# Nanobody mutations against a bacterial nucleotidyltransferase domain protein

This site mixes hydrophobic side chains, which favor burial, with acidic and basic ones, which need water or a polar partner. A binder has to cover the former without stranding the latter.

The target is a bacterial nucleotidyltransferase domain-containing protein: MVEPNPKYLDEVRSILFNSLPKHSVRIYLFGSWARGKAQRISDIDVGIWPLQALPPAQLSRLREQFEESHIPYPVEIVDLSTVSPEFRERVLKEGILWNDFENASPSPKKL

The starting nanobody is: EVQLVESGGGLVQAGGSLRLSCAASGFTVSGKISYWYRQAPGKEREWVAAILRRGRAFYADSVKGRFTISRDNSKNTVYLQMNSLKPEDTAVYYCNVQDFSLSTGPRHYWGQGTQVTVSS

Predicted complex (target, then binder):
């Protein structure tokens, strides 16, 4: 079992930024990794909130990329546009925004 | 064809426990996000808990530490174990399972609800 190491977050982030239209999605880290409480068995929880609908099956392809990677933790990908509003608000409040996009309104970073 | 049926509700004294079940038919709960919601009379429906595709669980602050969401894939059922019940937990409890179809995109399936009444 690999010990938690922030370099794996950098690898996750890199895959996401190469795979998603990052100017039109918000990407959040949430869960135990965002709180600095990750343990050897912790999933890396990632929320994606697209400004516009993603192409069909894009999440499936992204999950396959993580399965094929050398990241030693399961990566949970959640489409925040489809989840309950209350759960989404929890992710937004507790999570860490990994990117910004120019046309997000309202943007937590720019307000 | 697709159904979610909640069961396990009832009348219970404050401090007691109940276990709610949400049995799915017509689709599988494995690998899907599931939720419990509740709605008290005269109030808006409120999110209670979520269980993610791989089984990670998240809770509303009002129930954290008292309620546990779980999933048994072999029984195609999502559960809510409710401990240390309080009168303010009185509500109709609804199960919701989120699915995805390439033709229609994300779908949410709802049950009809099960009543939980907690007497003081």

All structures and binding effects here are computed, not measured, and may be mistaken. Numbering is sequential along each chain, not an antibody scheme. Mutations are always in the binder, and each variant is compared with its parent, the best design so far.

Initially, the binder's CDR2 covers target Phe30 and Phe87 and pairs arginines with Asp43 and Asp45. CDR3 reaches target Pro56 and Thr82, while the framework meets Ser84 and Arg90.

## Ile33 to Val, Arg54 to Ala, Phe58 to Tyr

Set against the parent, this variant is predicted to bind worse. It has no reliable pose. Alanine cannot keep Arg54's salt bridge to target Asp43, a plausible cost, though the mutations are not separated.

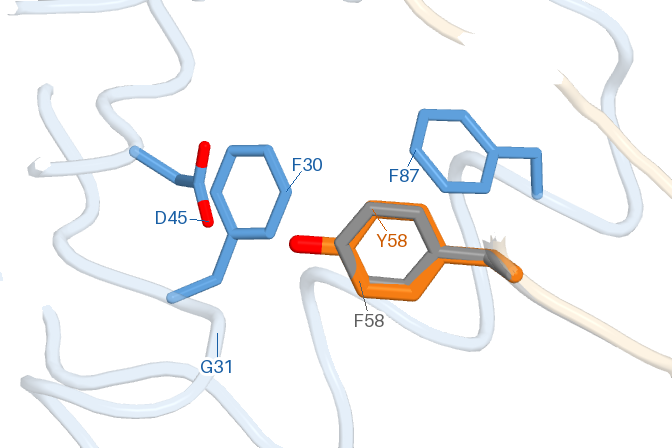
Phe58 to Tyr on the parent's pose near target Phe30, Gly31, Asp45 and Phe87, with the old side chain gray, the new one orange and target residues blue. Here and below, any dashes link polar atoms that lie close in one sampled model; the discussion ignores those that don't recur across predictions.

## Arg54 to Leu, Arg56 to Val, Tyr59 to Asp

With these mutations in place, modelled binding is weaker, and no convincing pose emerges. The arginines that pair with target Asp43 and Asp45 both become hydrophobic, which probably leaves those carboxylates without partners.

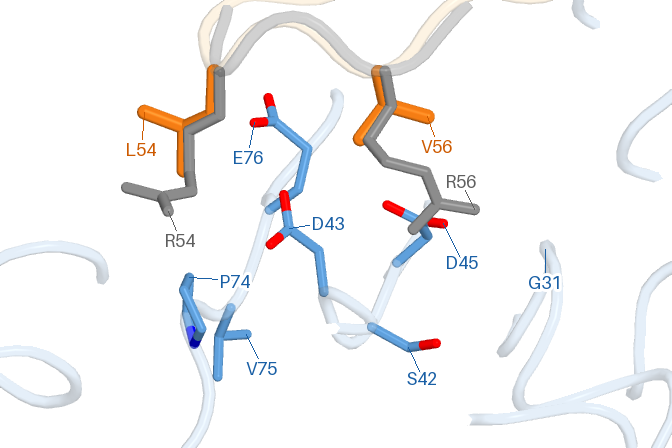
Arg54 to Leu and Arg56 to Val on the parent's pose near target Asp43, Asp45 and Glu76.

## Tyr59 to Phe, Phe100 to Tyr, Pro106 to Leu

This combination greatly improves predicted binding and becomes the parent. Phe100 has no steady contact, whereas Tyr100 lies against target Ala53, Pro56, Leu59 and Thr82 and hydrogen bonds to the Leu54 backbone. Position 59 keeps its backbone bond to target Arg90, and position 106 still touches Thr82. Tyr100 is the likeliest contributor, but it is not tested alone.

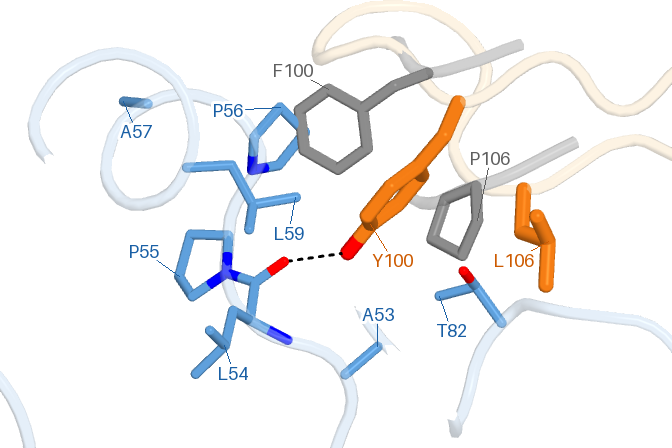
Phe100 to Tyr and Pro106 to Leu near target Leu54, Pro56, Leu59 and Thr82.

## Arg54 to Ser

This variant's computed binding is far inferior to the parent's, and its placement is uncertain. Arg54 bridges to target Asp43, rests on Pro74 and Glu76, and makes a backbone hydrogen bond to Glu76. Serine presumably lacks both the reach and the charge for this role.

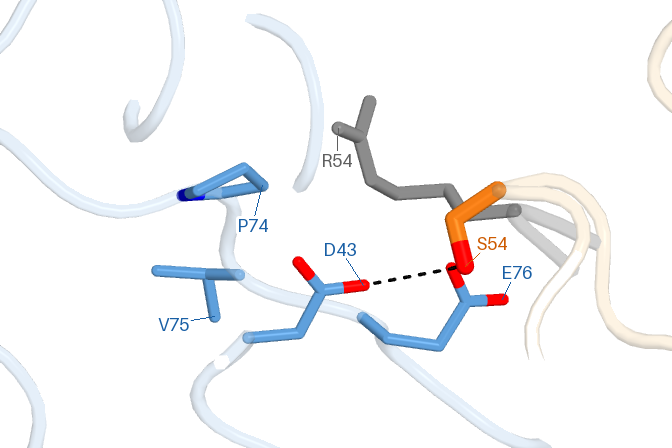
Arg54 to Ser near target Asp43, Pro74 and Glu76.

## Leu52 to Trp, Arg54 to Leu, Leu106 to Lys

Here the target is predicted to be engaged far less well, and the pose changes. Position 52 leaves target Phe30, Glu76 and Phe87 for Glu67, Pro72, Tyr73 and Pro74. Leu54 moves to target Glu64 and Glu67, while Lys106 trades Thr82 for salt bridges with Asp43 and Asp45. The new contacts apparently cannot replace the old ones.

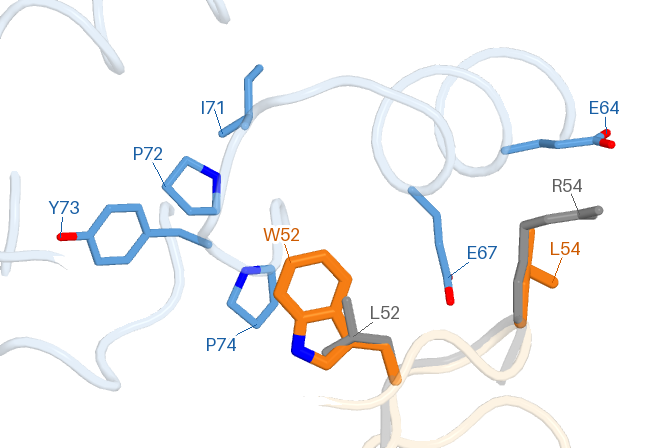
Leu52 to Trp and Arg54 to Leu near target Glu64, Glu67 and Tyr73, with the parent laid onto the variant's pose.

## Ile33 to Leu, Arg53 to Leu, Phe58 to Tyr

These mutations sharply impair predicted binding and leave no dependable pose. Ile33 only grazes target Val78 and Val83, and Arg53 lies against the like-charged target Arg63. Removing that repulsion might seem helpful, so the contacts do not explain the loss.

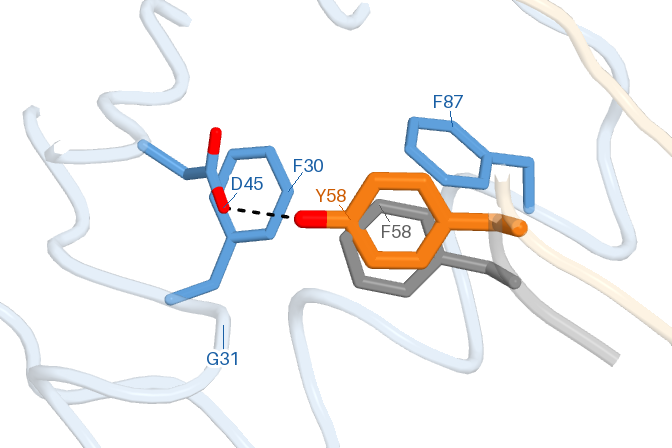
Phe58 to Tyr near target Phe30, Gly31, Asp45 and Phe87.

## Phe58 to Tyr

This variant and the parent are about equal in predicted binding, and the parent stays. The ring still covers target Phe30, Gly31 and Phe87, and its hydroxyl adds a bond to Asp45. Binder Arg56 gains a bond to the target Asp43 backbone, but binder Tyr37 loses one to Glu86. The earlier losses involving Tyr58 therefore probably come from the accompanying mutations.

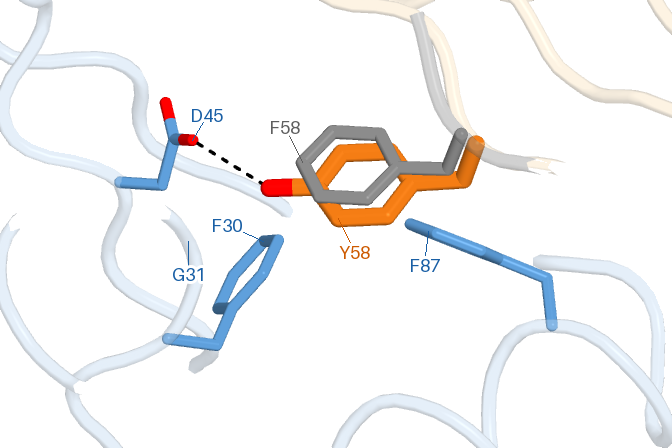
Phe58 to Tyr beside target Phe30, Gly31, Asp45 and Phe87.

## Phe59 to Tyr, Leu102 to Tyr, Leu106 to Pro

With this set, modelled binding is much weaker and the pose is unresolved. In the parent, Leu102 rests on target Pro56 and Leu106 on Thr82. Two mutations restore starting residues while Tyr100 remains, so Tyr100 does not guarantee a good fit.

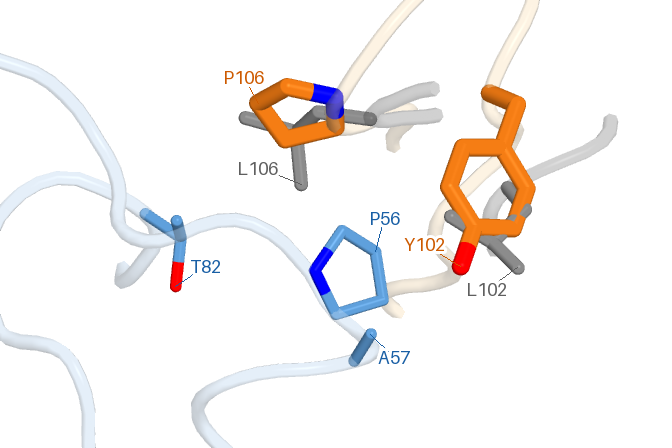
Leu102 to Tyr and Leu106 to Pro on the parent's pose near target Pro56, Ala57 and Thr82.

## Arg56 to Tyr

This mutation severely impairs predicted binding, and no trustworthy pose remains. Arg56 lies against target Asp43 and bridges to Asp45, although it is also near target Arg35. A rigid aromatic ring may fit this polar spot poorly.

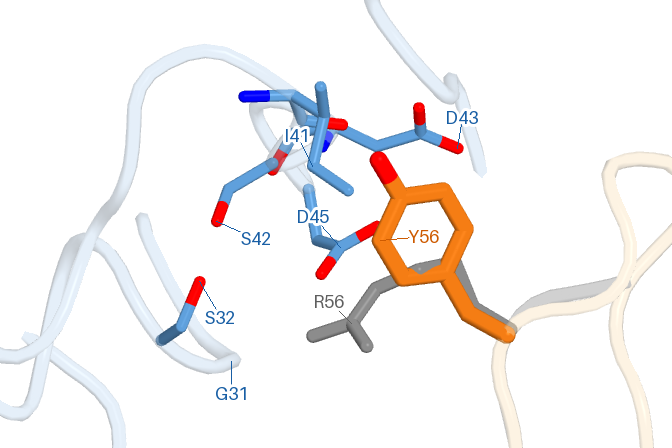
Arg56 to Tyr on the parent's pose near target Asp43 and Asp45.

## Tyr35 to Trp, Leu52 to Met, Leu102 to Ile

Against the parent, this variant's computed binding is inferior. Trp35 spreads over target Val83, Ser84 and Phe87 but gives up the hydrogen bond to the Ser84 backbone. Met52 loses target Phe30, and Ile102 shifts from Pro56 to Ala57. Binder Tyr37 also loses its bonds to Ser84 and Glu86, and a new salt bridge from binder Arg53 to target Glu76 does not appear to compensate.

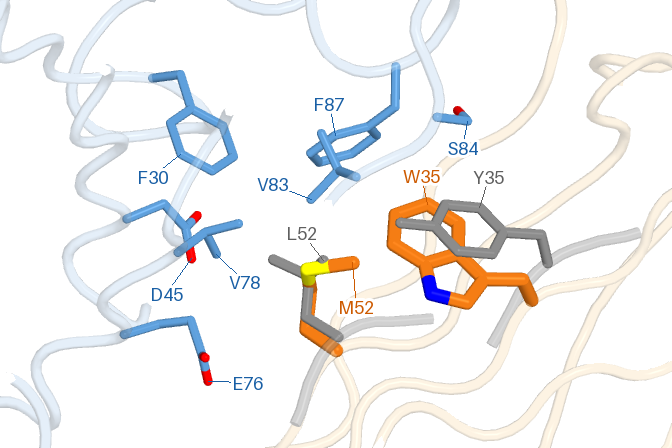
Tyr35 to Trp and Leu52 to Met near target Phe30, Glu76, Ser84 and Phe87.

## Phe59 to Trp

With Trp59, the target is predicted to be engaged about as well as before, and the parent is retained. The bond to target Arg90 persists. It comes from the binder's backbone, which may be why ring size matters little.

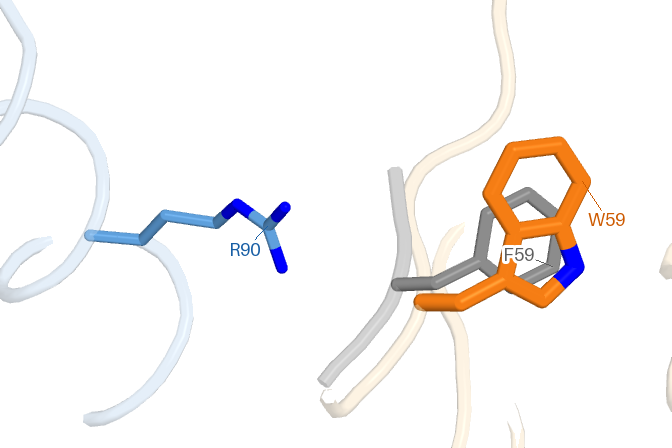
Phe59 to Trp near target Arg90.

## His108 to Glu

This mutation greatly weakens modelled binding, leaving no settled pose. His108 hydrogen bonds to the backbone of target Thr82. If it acts as a donor to the carbonyl, a charged glutamate cannot substitute.

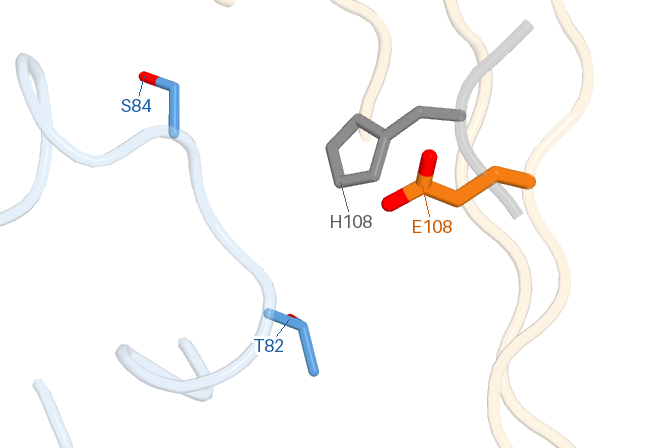
His108 to Glu near target Thr82 and Ser84.

## Tyr35 to Trp

Tested alone, this variant is predicted to be inferior to the parent. Tryptophan again touches target Val83 and Phe87 while forfeiting the Ser84 backbone bond. Binder Tyr37 loses its bonds to Ser84 and Glu86, and binder Leu52 leaves Phe87. The larger ring seems to disturb its neighbors more than its extra packing repays.

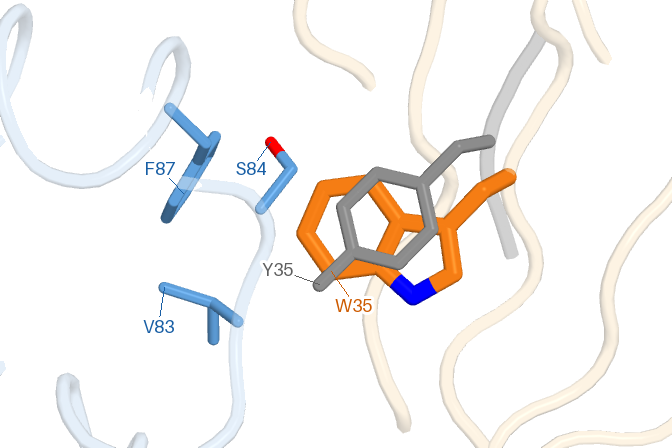
Tyr35 to Trp near target Val83, Ser84 and Phe87.

## Phe59 to Tyr, Ser101 to Asn, Leu102 to Tyr

With these mutations, expected binding is worse. Tyr59 keeps the bond to target Arg90, Asn101 only brushes Pro56 as serine does, and Tyr102 covers Ala57 as well as Pro56. Binder Tyr37 loses its bonds to target Ser84 and Glu86. The earlier variant with Tyr59 and Tyr102 fares much worse and carries Pro106, which tentatively favors leucine there.

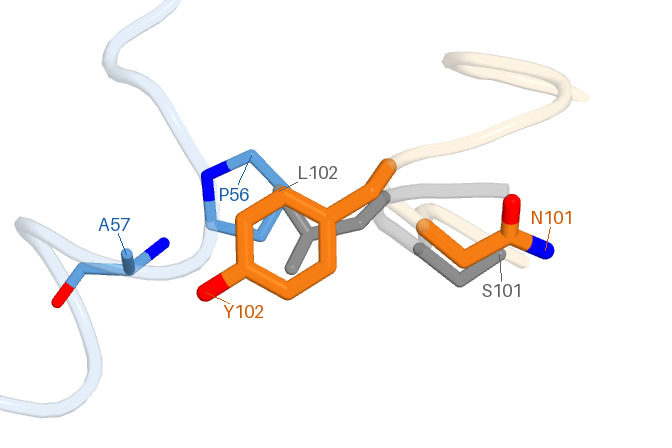
Ser101 to Asn and Leu102 to Tyr near target Pro56 and Ala57.

## Arg53 to Lys, Gln98 to Leu, Leu106 to Glu

This combination badly impairs predicted binding and yields no credible pose. Lys53 keeps the positive charge that faces target Arg63. Leucine cannot make Gln98's hydrogen bond to target Thr82, and Glu106 replaces a hydrophobic contact on that residue with a charge. Either could be responsible.

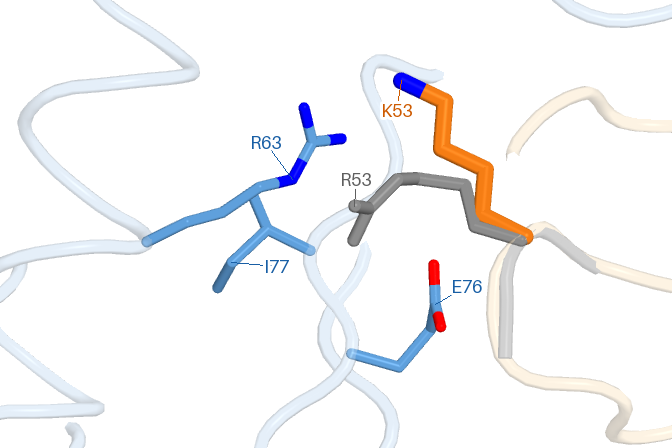
Arg53 to Lys on the parent's pose near target Arg63 and Glu76.

## Arg56 to Asn

This variant's computed binding is superior, and it becomes the parent. Asn56 hydrogen bonds to target Asp45 in place of the salt bridge, dropping both the Asp43 contact and the repulsion from target Arg35. Tyrosine also removes the charge yet fares poorly, so a compact polar side chain seems to matter too.

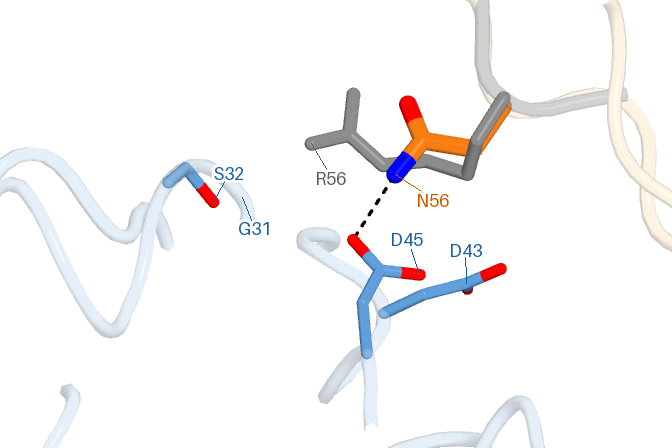
Arg56 to Asn near target Asp43 and Asp45.

## Ser34 to Ala, Ala57 to Gly, Phe58 to Tyr

With these mutations, the target is predicted to be engaged better, and all are kept. Positions 34 and 57 make no steady contact before or after. Tyr58 retains its packing and bonds to target Asp45, while binder Tyr37 loses its bonds to Ser84 and Glu86. Tyr58 alone is neutral beside Arg56, so the gain may reflect its pairing with Asn56 or a change in loop shape; the contacts cannot decide.

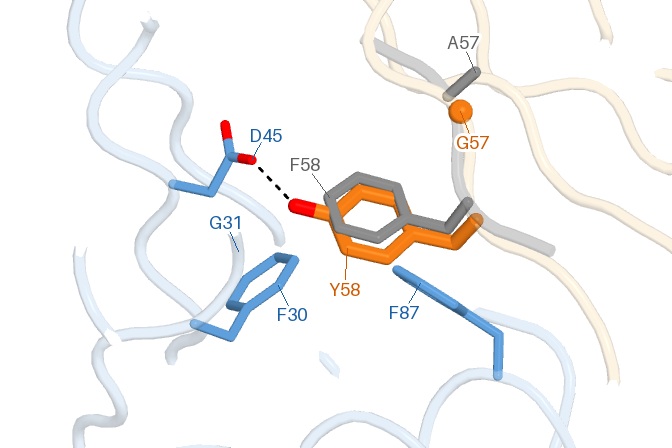
Ala57 to Gly and Phe58 to Tyr near target Phe30, Gly31, Asp45 and Phe87.

## The resulting design

The last variant is the best overall, with a confidently modelled interface and far better predicted binding than the start. It carries Ala34, Asn56, Gly57, Tyr58, Phe59, Tyr100 and Leu106.

Its sequence is: EVQLVESGGGLVQAGGSLRLSCAASGFTVSGKIAYWYRQAPGKEREWVAAILRRGNGYFADSVKGRFTISRDNSKNTVYLQMNSLKPEDTAVYYCNVQDYSLSTGLRHYWGQGTQVTVSS

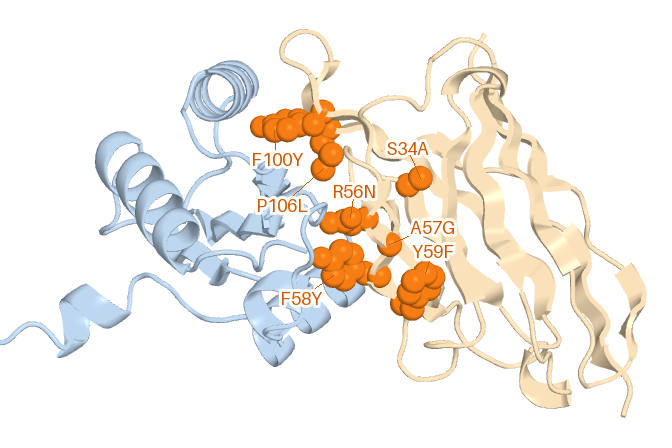
The final complex, with the target pale blue, the binder pale orange and side chains that differ from the start as orange spheres.

## What this target wants

The predictions favor hydrophobic cover for target Phe30 and Phe87, supplied by binder Leu52 and Tyr58, with Trp47 and Ala50 also on Phe87. The target's aspartates prefer different partners: long, positive Arg54 for Asp43, and neutral Asn56, joined by Tyr58, for Asp45.

In CDR3, the favored designs place Tyr100 against target Pro56, Leu59 and the Leu54 backbone, and surround Thr82 with polar Gln98 and hydrophobic Leu106. Binder Tyr35 holds target Ser84, while Asp61 and the backbone at position 59 hold Arg90. Position 59 accepts phenylalanine or tryptophan.

The models argue against serine at binder position 54, tyrosine at 56, tryptophan at 35 and glutamate at 108, even though His108 makes no contact in the final model. Other replacements at 54, larger residues at 52 or 102 and charges at 106 also look unfavorable, but are seen only in combination.